# Nanobody substitutions against a NIPSNAP protein

Target, a NIPSNAP protein: MLHLMYLYKPTLRARRDLTAFWQWVSDRDKWFYGRLSMAQNKRWYIRTVGEDDYCLEHYVSFADSEALGEYCKSVVELCEGPEWSNRYIEQQDWWDIMDYRLLTDAPLPVN

Starting nanobody, numbered sequentially rather than by an antibody scheme: EVQLVESGGGLVQAGGSLRLSCVASGIRVRLSALAWYRQPPGNERDWVATIFMVATKYADSVKGRFTVSRDNAKNTLYLQMNSLEPEDTATYYCWDYNHAIWGQGTLVTVSS

Predicted complex (target, then binder):
Amino acid sequence: MLHLMYLYKPTLRARRDLTAFWQWVSDRDKWFYGRLSMAQNKRWYIRTVGEDDYCLEHYVSFADSEALGEYCKSVVELCEGPEWSNRYIEQQDWWDIMDYRLLTDAPLPVN
Amino acid sequence: EVQLVESGGGLVQAGGSLRLSCVASGIRVRLSALAWYRQPPGNERDWVATIFMVATKYADSVKGRFTVSRDNAKNTLYLQMNSLEPEDTATYYCWDYNHAIWGQGTLVTVSS
């Protein structure tokens, strides 16, 4: 499987009201993933020890490279939709998008 | 402050090529959904191409002739335009979906 990891840094507003922040995350995830059936195993983690404390790791998984391609194409179409600007403005109040990584399962397959 | 600055426009004969650049500051192009739009003289802005992660999407009128790409180290979005036609004459803008921000535009004129 392939995995996207998104790294988010919650804003000061988010850290001051964690109940509202996680409710916002839940509502945003329903909208963002609502028609993205190729996106599997969505998970959220908080970094607790080490560098970049208070950052969030969000993982989403795809069956193969074709499913990842369809996800990226669907995000492009979502960007063109009527809700994107409002949702993007809203998310700036809650987090900064810091990075993403593409991962695959270990160990690497042997033919 | 977020800024997008286009360059590389000019006069070119039909069948020619140009490469446009959009240098970004205040954002990271790697993390953004970015697009090229164009505005022909006397007309509205038309979508040309979008890039997000591994995905690109093109308007039918430019598919196969134009290529969108980016250089993350230079924080720059590119549009390679090949086989230019007079109807490609327009002011070309880059657009950042994530910040709802336009560049100032760069003029491309294609002569017959």
């Amino acid at each position: 499987m392939l995995h996207l990891m998104y790294l988010y840094k919650p804003t000061l507003r988010a850290r001051r009201d964690l109940t509202a922040f996680w409710q916002w995350v839940s509502d945003r995830d329903k909208w963002f993933y609502g028609r993205l059936s190729m996106a599997q195993n969505k998970r959220w983690y908080i970094r607790t020890v080490g560098e970049d404390d208070y950052c969030l790791e969000h993982y989403v998984s795809f069956a193969d490279s074709e499913a990842l391609g369809e996800y990226c194409k669907s995000v492009v179409e979502l960007c063109e939709g009527p809700e994107w600007s409002n949702r993007y403005i809203e998310q700036q109040d809650w987090w900064d998008i810091m990075d993403y990584r593409l991962l695959t399962d270990a160990p690497l397959p042997v033919n | 402050e977020v800024q997008l600055v286009e360059s590389g426009g000019g006069l070119v004969q039909a069948g020619g090529s140009l490469r446009l650049s959009c240098v970004a500051s205040g954002i990271r192009v790697r993390l953004s959904a970015l697009a090229w739009y164009r505005q022909p003289p006397g007309n509205e802005r038309d979508w040309v191409a979008t890039i997000f992660m591994v995905a690109t999407k093109y308007a039918d009128s430019v598919k196969g002739r134009f290529t969108v790409s980016r250089d993350n180290a230079k924080n720059t979005l590119y549009l390679q335009m090949n086989s230019l036609e007079p109807e490609d004459t327009a002011t070309y803008y880059c657009w950042d979906y994530n910040h709802a921000i336009w560049g100032q535009g760069t003029l491309v004129t294609v002569s017959s």

Nothing was measured in the lab: every structure and outcome here was computed.

## 1. S32->H

Where S32->H was made in CDR1, the binder's predicted affinity climbed sharply, and this mutant became the parent sequence. Neither side chain touched the target steadily. Elsewhere, binder L31 gained contact with target I97 and binder K57 with target E77 and E80, while binder N98 lost a backbone hydrogen bond to target Y88. Histidine may have acted indirectly, by shaping the loop.

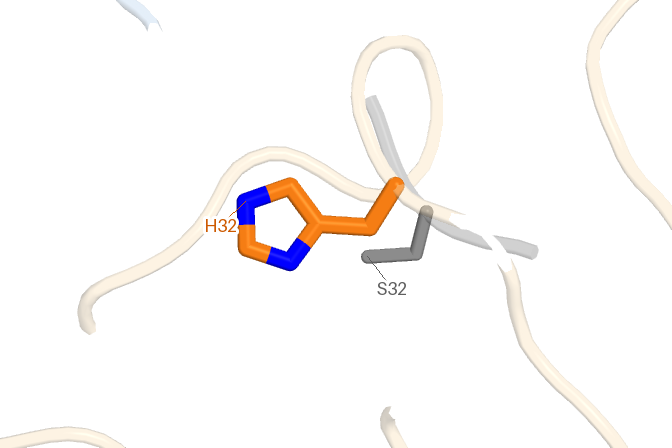
Binder S32->H, with the old side chain gray and the new one orange; target residues, blue in the close-ups, are too distant to appear here. In every panel, a dashed line is a polar contact in that particular model; a bond that most other predictions lack is treated as absent in the text.

## 2. F52->V and Y97->D

According to the prediction, F52->V in CDR2 with Y97->D in CDR3 made the binder far worse at holding the target, so both were dropped. Binder F52 had rested against target Y71, C72 and V75, and binder Y97 against target C79 and Y88. The mutant could not be placed reliably. Removing both rings probably stripped away nonpolar contact with the target's helices.

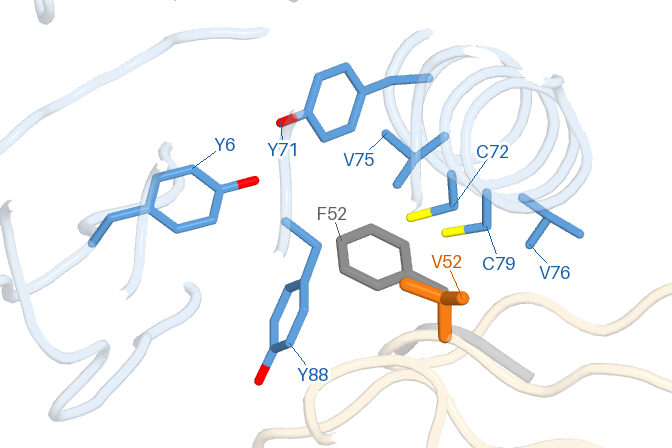
Binder F52->V near target Y71, C72 and V75.

## 3. A55->S and N98->T

The binder bearing A55->S in CDR2 and N98->T in CDR3 was predicted to stick about as well as the parent sequence, which was retained. Like alanine, S55 lay against target C72, and it hydrogen-bonded to the backbone of target K73. Binder residue 98 moved from target Y88 to Q91. These modest changes apparently traded contacts of similar value.

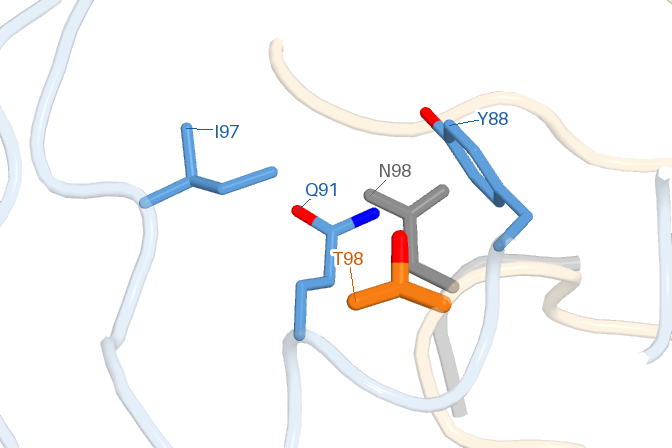
Binder N98->T with target Y88, Q91 and I97.

## 4. L31->I, I51->L and F52->Y

L31->I in CDR1, with I51->L and F52->Y in CDR2, left the modelled hold on the target much looser, and none was kept. Binder I31 retained target I97, D99 and Y100 but lost M98. Binder residue 51 gave up a faint touch on target V76. Binder Y52 hydrogen-bonded to target Y6 but lost Y71. Burying a hydroxyl or branching the side chain at 31 could have spoiled the fit, though the effects could not be separated.

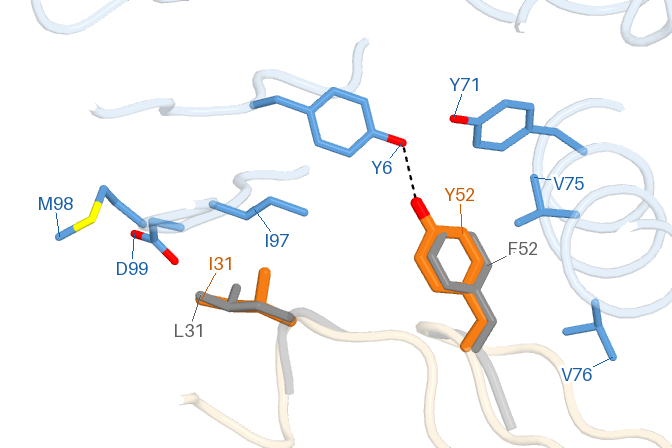
Binder F52->Y and L31->I with target Y6, Y71, V75 and I97 to D99.

## 5. A55->H

When A55->H was put into CDR2, predicted affinity fell steeply, and alanine stayed. Histidine kept the contacts with target C72 and K73 and added V76, so lost contact did not explain the fall. Since serine had been tolerated, the likely problem was a bulky ring in a tight space against the helix.

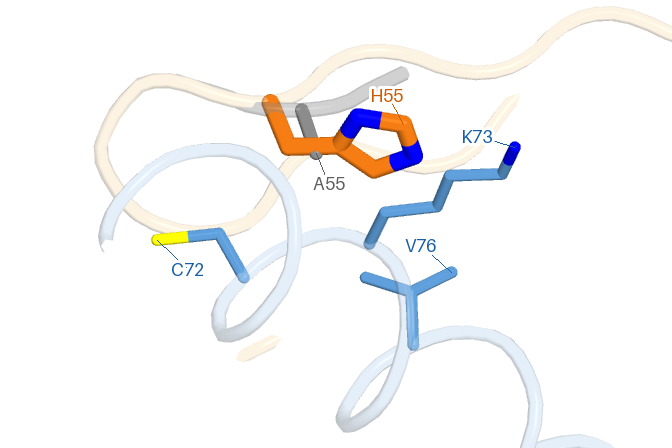
Binder A55->H beside target C72, K73 and V76.

## 6. R28->K and A100->G

Carrying R28->K in CDR1 and A100->G in CDR3, the modelled complex appeared more stable, and this mutant became the parent sequence. Binder R28 had no steady contact, and K28 only grazed target M98. Glycine weakened the contact of binder residue 100 with target I89, but binder W95 now reached I89, binder Y97 met target S85, and binder H99 made a backbone hydrogen bond to target Q92. Added flexibility may have let CDR3 resettle, although neither substitution had been tested alone.

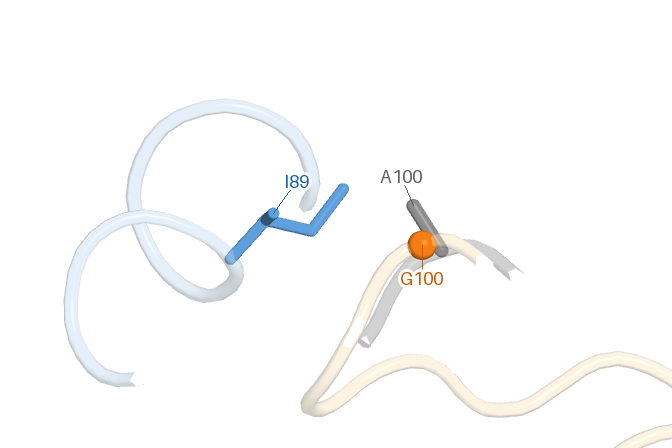
Binder A100->G next to target I89.

## 7. R30->W

Where R30->W was made in CDR1, computed affinity dropped a long way, so arginine was retained. Binder R30 had formed a salt bridge with target D99, hydrogen-bonded to the backbone of target Y100 and lain against that residue. Tryptophan merely brushed Y100. This strand seemed to need arginine's charge and hydrogen bonding, which aromatic bulk could not replace.

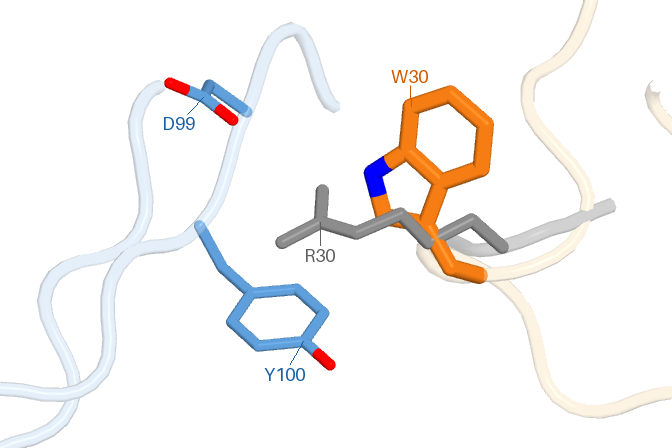
Binder R30->W with target D99 and Y100.

## 8. N98->G

According to the prediction, N98->G in CDR3 made the binder no better or worse at holding the target, and it was not adopted. Asparagine had leaned on target Y88, whereas glycine only skimmed Y88, I89, Q91 and Q92. Binder H32 gained target I97, and binder Y97 lost target S85. The side chain at binder position 98 appeared to contribute little.

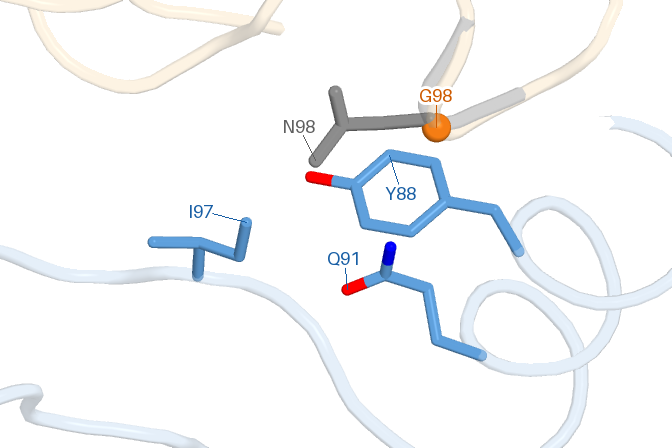
Binder N98->G with target Y88, Q91 and I97.

## 9. L31->Y, V54->F and Y97->F

The binder bearing L31->Y in CDR1, V54->F in CDR2 and Y97->F in CDR3 was predicted to stick worse than the parent sequence and was set aside. Binder Y31 kept leucine's contacts and added hydrogen bonds to target D99 and the backbone of target M98. Binder F54 reached target L68 as well as C72. Binder F97, lacking the hydroxyl, held target C79 and Y88 but lost S85. The mostly richer contacts did not explain the decline.

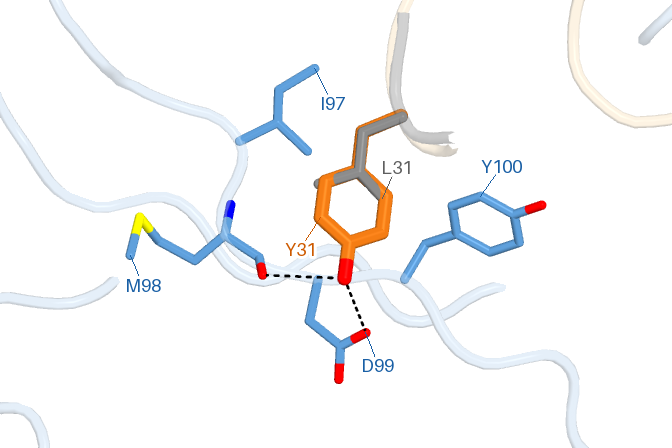
Binder L31->Y along target I97, M98, D99 and Y100.

## 10. A33->Q, F52->K and N98->G

A33->Q in CDR1, F52->K in CDR2 and N98->G in CDR3 left the predicted hold far looser, and the parent sequence stood. Binder Q33 pressed on target C79, which alanine had only grazed, and binder G98 again made only light contact. Binder K52 kept target V75 but lost Y71 and C72, and binder V54 also lost C72. As N98->G alone had been neutral, suspicion fell on placing lysine, glutamine or both against a largely nonpolar surface.

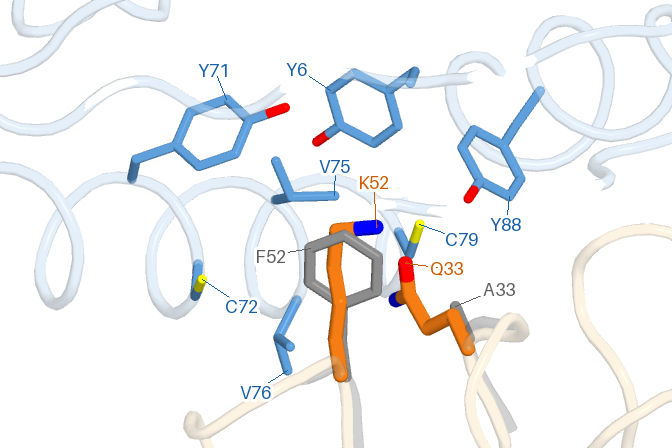
Binder F52->K and A33->Q with target Y71, C72, V75, C79 and Y88.

## 11. Y97->R and G100->S

When Y97->R and G100->S were put into CDR3, computed affinity fell heavily, and both were discarded. Binder R97 still touched target Y88, lost S85, hydrogen-bonded to the backbone of target C79 and formed a salt bridge with target E80. Meanwhile binder K57 lost its own bridge to E80, suggesting that the new pairing simply displaced an old one. Binder S100 met target I89 more firmly, while binder W95 lost it.

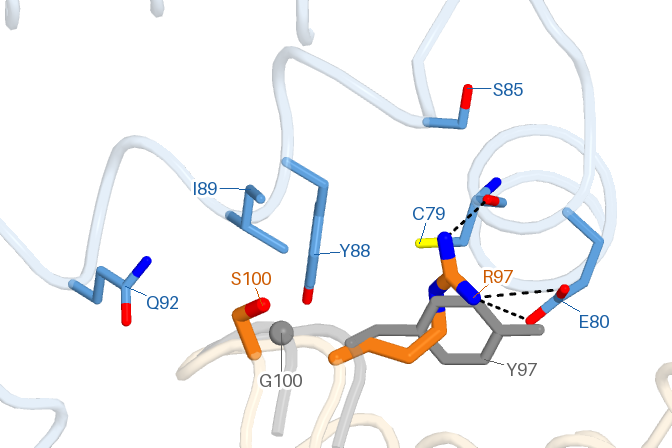
Binder Y97->R and G100->S with target C79, E80, S85, Y88 and I89.

## 12. F52->G, M53->L and K57->F

Carrying F52->G, M53->L and K57->F in CDR2, the modelled complex appeared far less stable, and none was carried forward. No dependable binding arrangement emerged. The mutant lacked the binder's F52 ring, its K57 salt bridge to target E80, and the flexible M53 side chain that had nestled among target L4, Y6, C72 and Y100. Any of these losses could have mattered.

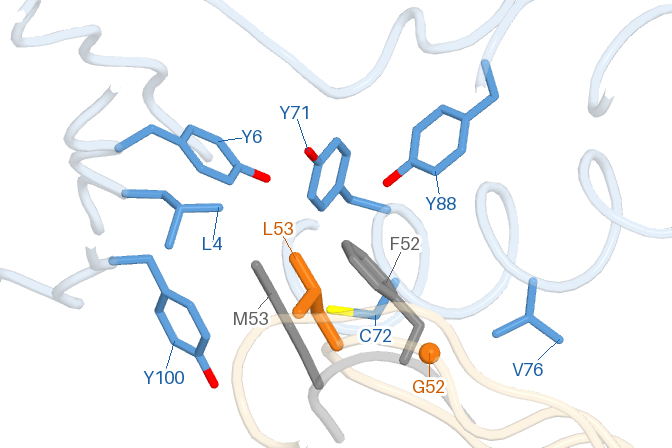
Binder M53->L and F52->G, overlaid on the parent's pose, with target L4, Y6, Y71, C72 and Y100.

## 13. F52->D and M53->Y

Where F52->D and M53->Y were made in CDR2, predicted affinity plunged, and the parent sequence was unchanged. The mutant's position on the target was uncertain, so new contacts could not be assigned. Aspartate was probably a poor partner for target Y71, C72 and V75, and a rigid tyrosine may not have fitted where methionine had.

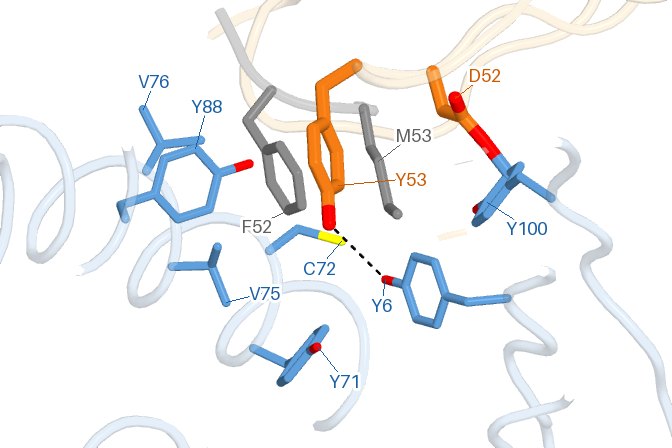
Binder M53->Y and F52->D with target Y6, Y71, C72, V75 and Y100.

## 14. K28->R

According to the prediction, restoring arginine in CDR1 with K28->R left the binder about equally good at holding the target, and lysine stayed. Arginine hydrogen-bonded to the backbone of target M98, which lysine had only brushed, without evident benefit. This suggested that the gain in mutant 6 had come mainly from A100->G.

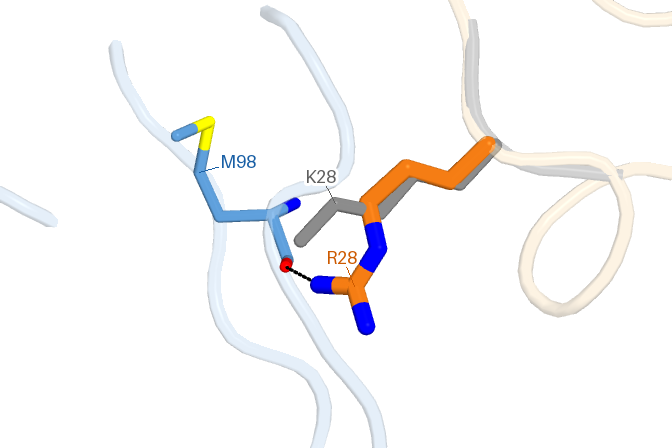
Binder K28->R beside target M98.

## 15. Y97->H and G100->V

The binder bearing Y97->H and G100->V in CDR3 was predicted to stick much worse than the parent sequence and was not kept. Binder H97 retained target C79 but lost S85 and Y88. Binder V100 settled against target I89, and binder W95 again lost that contact. The smaller, more polar ring may have covered the helical surface poorly, though valine could have shared the blame.

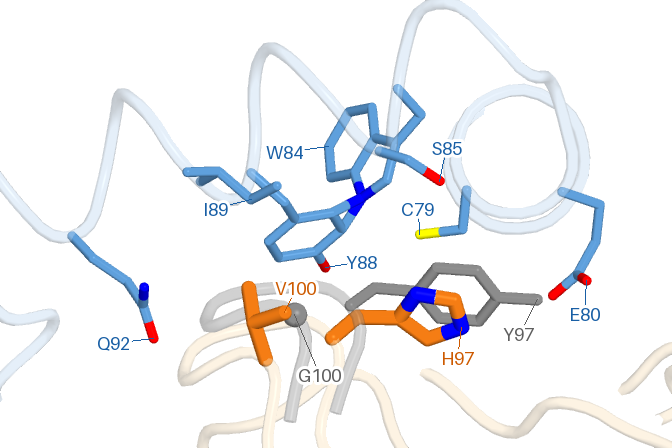
Binder Y97->H and G100->V with target C79, S85, Y88 and I89.

## 16. A33->L, V54->W and G100->A

A33->L in CDR1, V54->W in CDR2 and G100->A in CDR3 left the predicted hold tighter, and all three were kept. Where alanine had skimmed target C79 and Y88, binder L33 fitted against V75, C79, W84 and Y88. Binder W54 extended from target C72 to L68, Y100 and L102. Binder A100 regained target I89, while binder W95 lost I89 and binder H99 lost target Q92. The wider nonpolar coverage plausibly outweighed those losses, but no substitution was isolated.

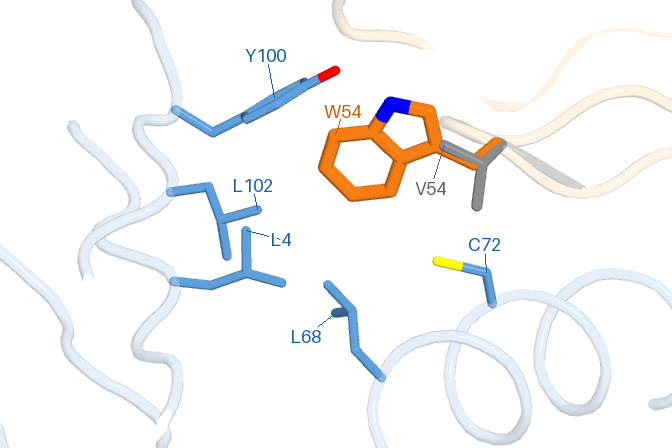
Binder V54->W among target L4, L68, C72, Y100 and L102.

## What the predictions favored

Mutant 16 was the best design overall, with far better predicted binding than the start and a confidently modelled interface. It carried R28->K, S32->H, A33->L and V54->W, with position 100 back at alanine.

Final sequence: EVQLVESGGGLVQAGGSLRLSCVASGIKVRLHLLAWYRQPPGNERDWVATIFMWATKYADSVKGRFTVSRDNAKNTLYLQMNSLEPEDTATYYCWDYNHAIWGQGTLVTVSS

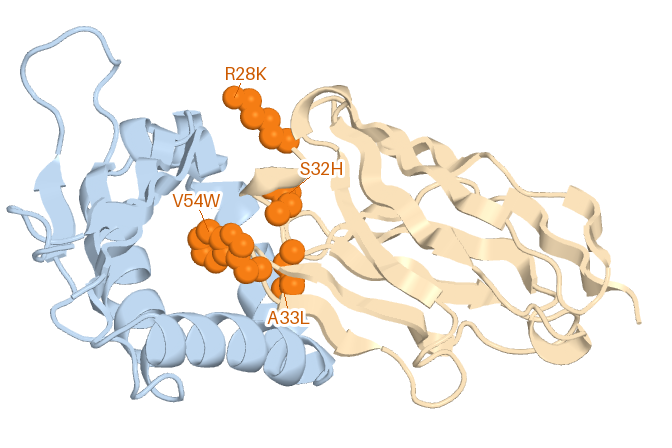
The final complex, with the target pale blue, the binder pale orange and side chains that differ from the start as orange spheres.

The predictions favored a nonpolar core spanning the target's helices and strands. Binder F52 covered target C72 and V75, M53 reached target L4 and Y6, and L31 lined target I97 to Y100. Binder Y97 lay on target C79, S85 and Y88. Larger hydrophobic residues, leucine at 33 and tryptophan at 54, were favored as part of a combined change.

Around that core, the models favored positive side chains at binder R30 and K57, facing target D99 and E80, a small residue at 55, and histidine over serine at 32. Binder position 28 accepted lysine or arginine, position 98 tolerated threonine or glycine, and the leading designs had glycine or alanine at 100.

The predictions argued against bulk at binder position 55 and against giving up the R30 salt bridge. Every mutant replacing binder L31, F52, M53 or Y97 also fared worse, although each carried other substitutions. New hydrogen bonds or salt bridges were not, by themselves, a sign of better predicted binding.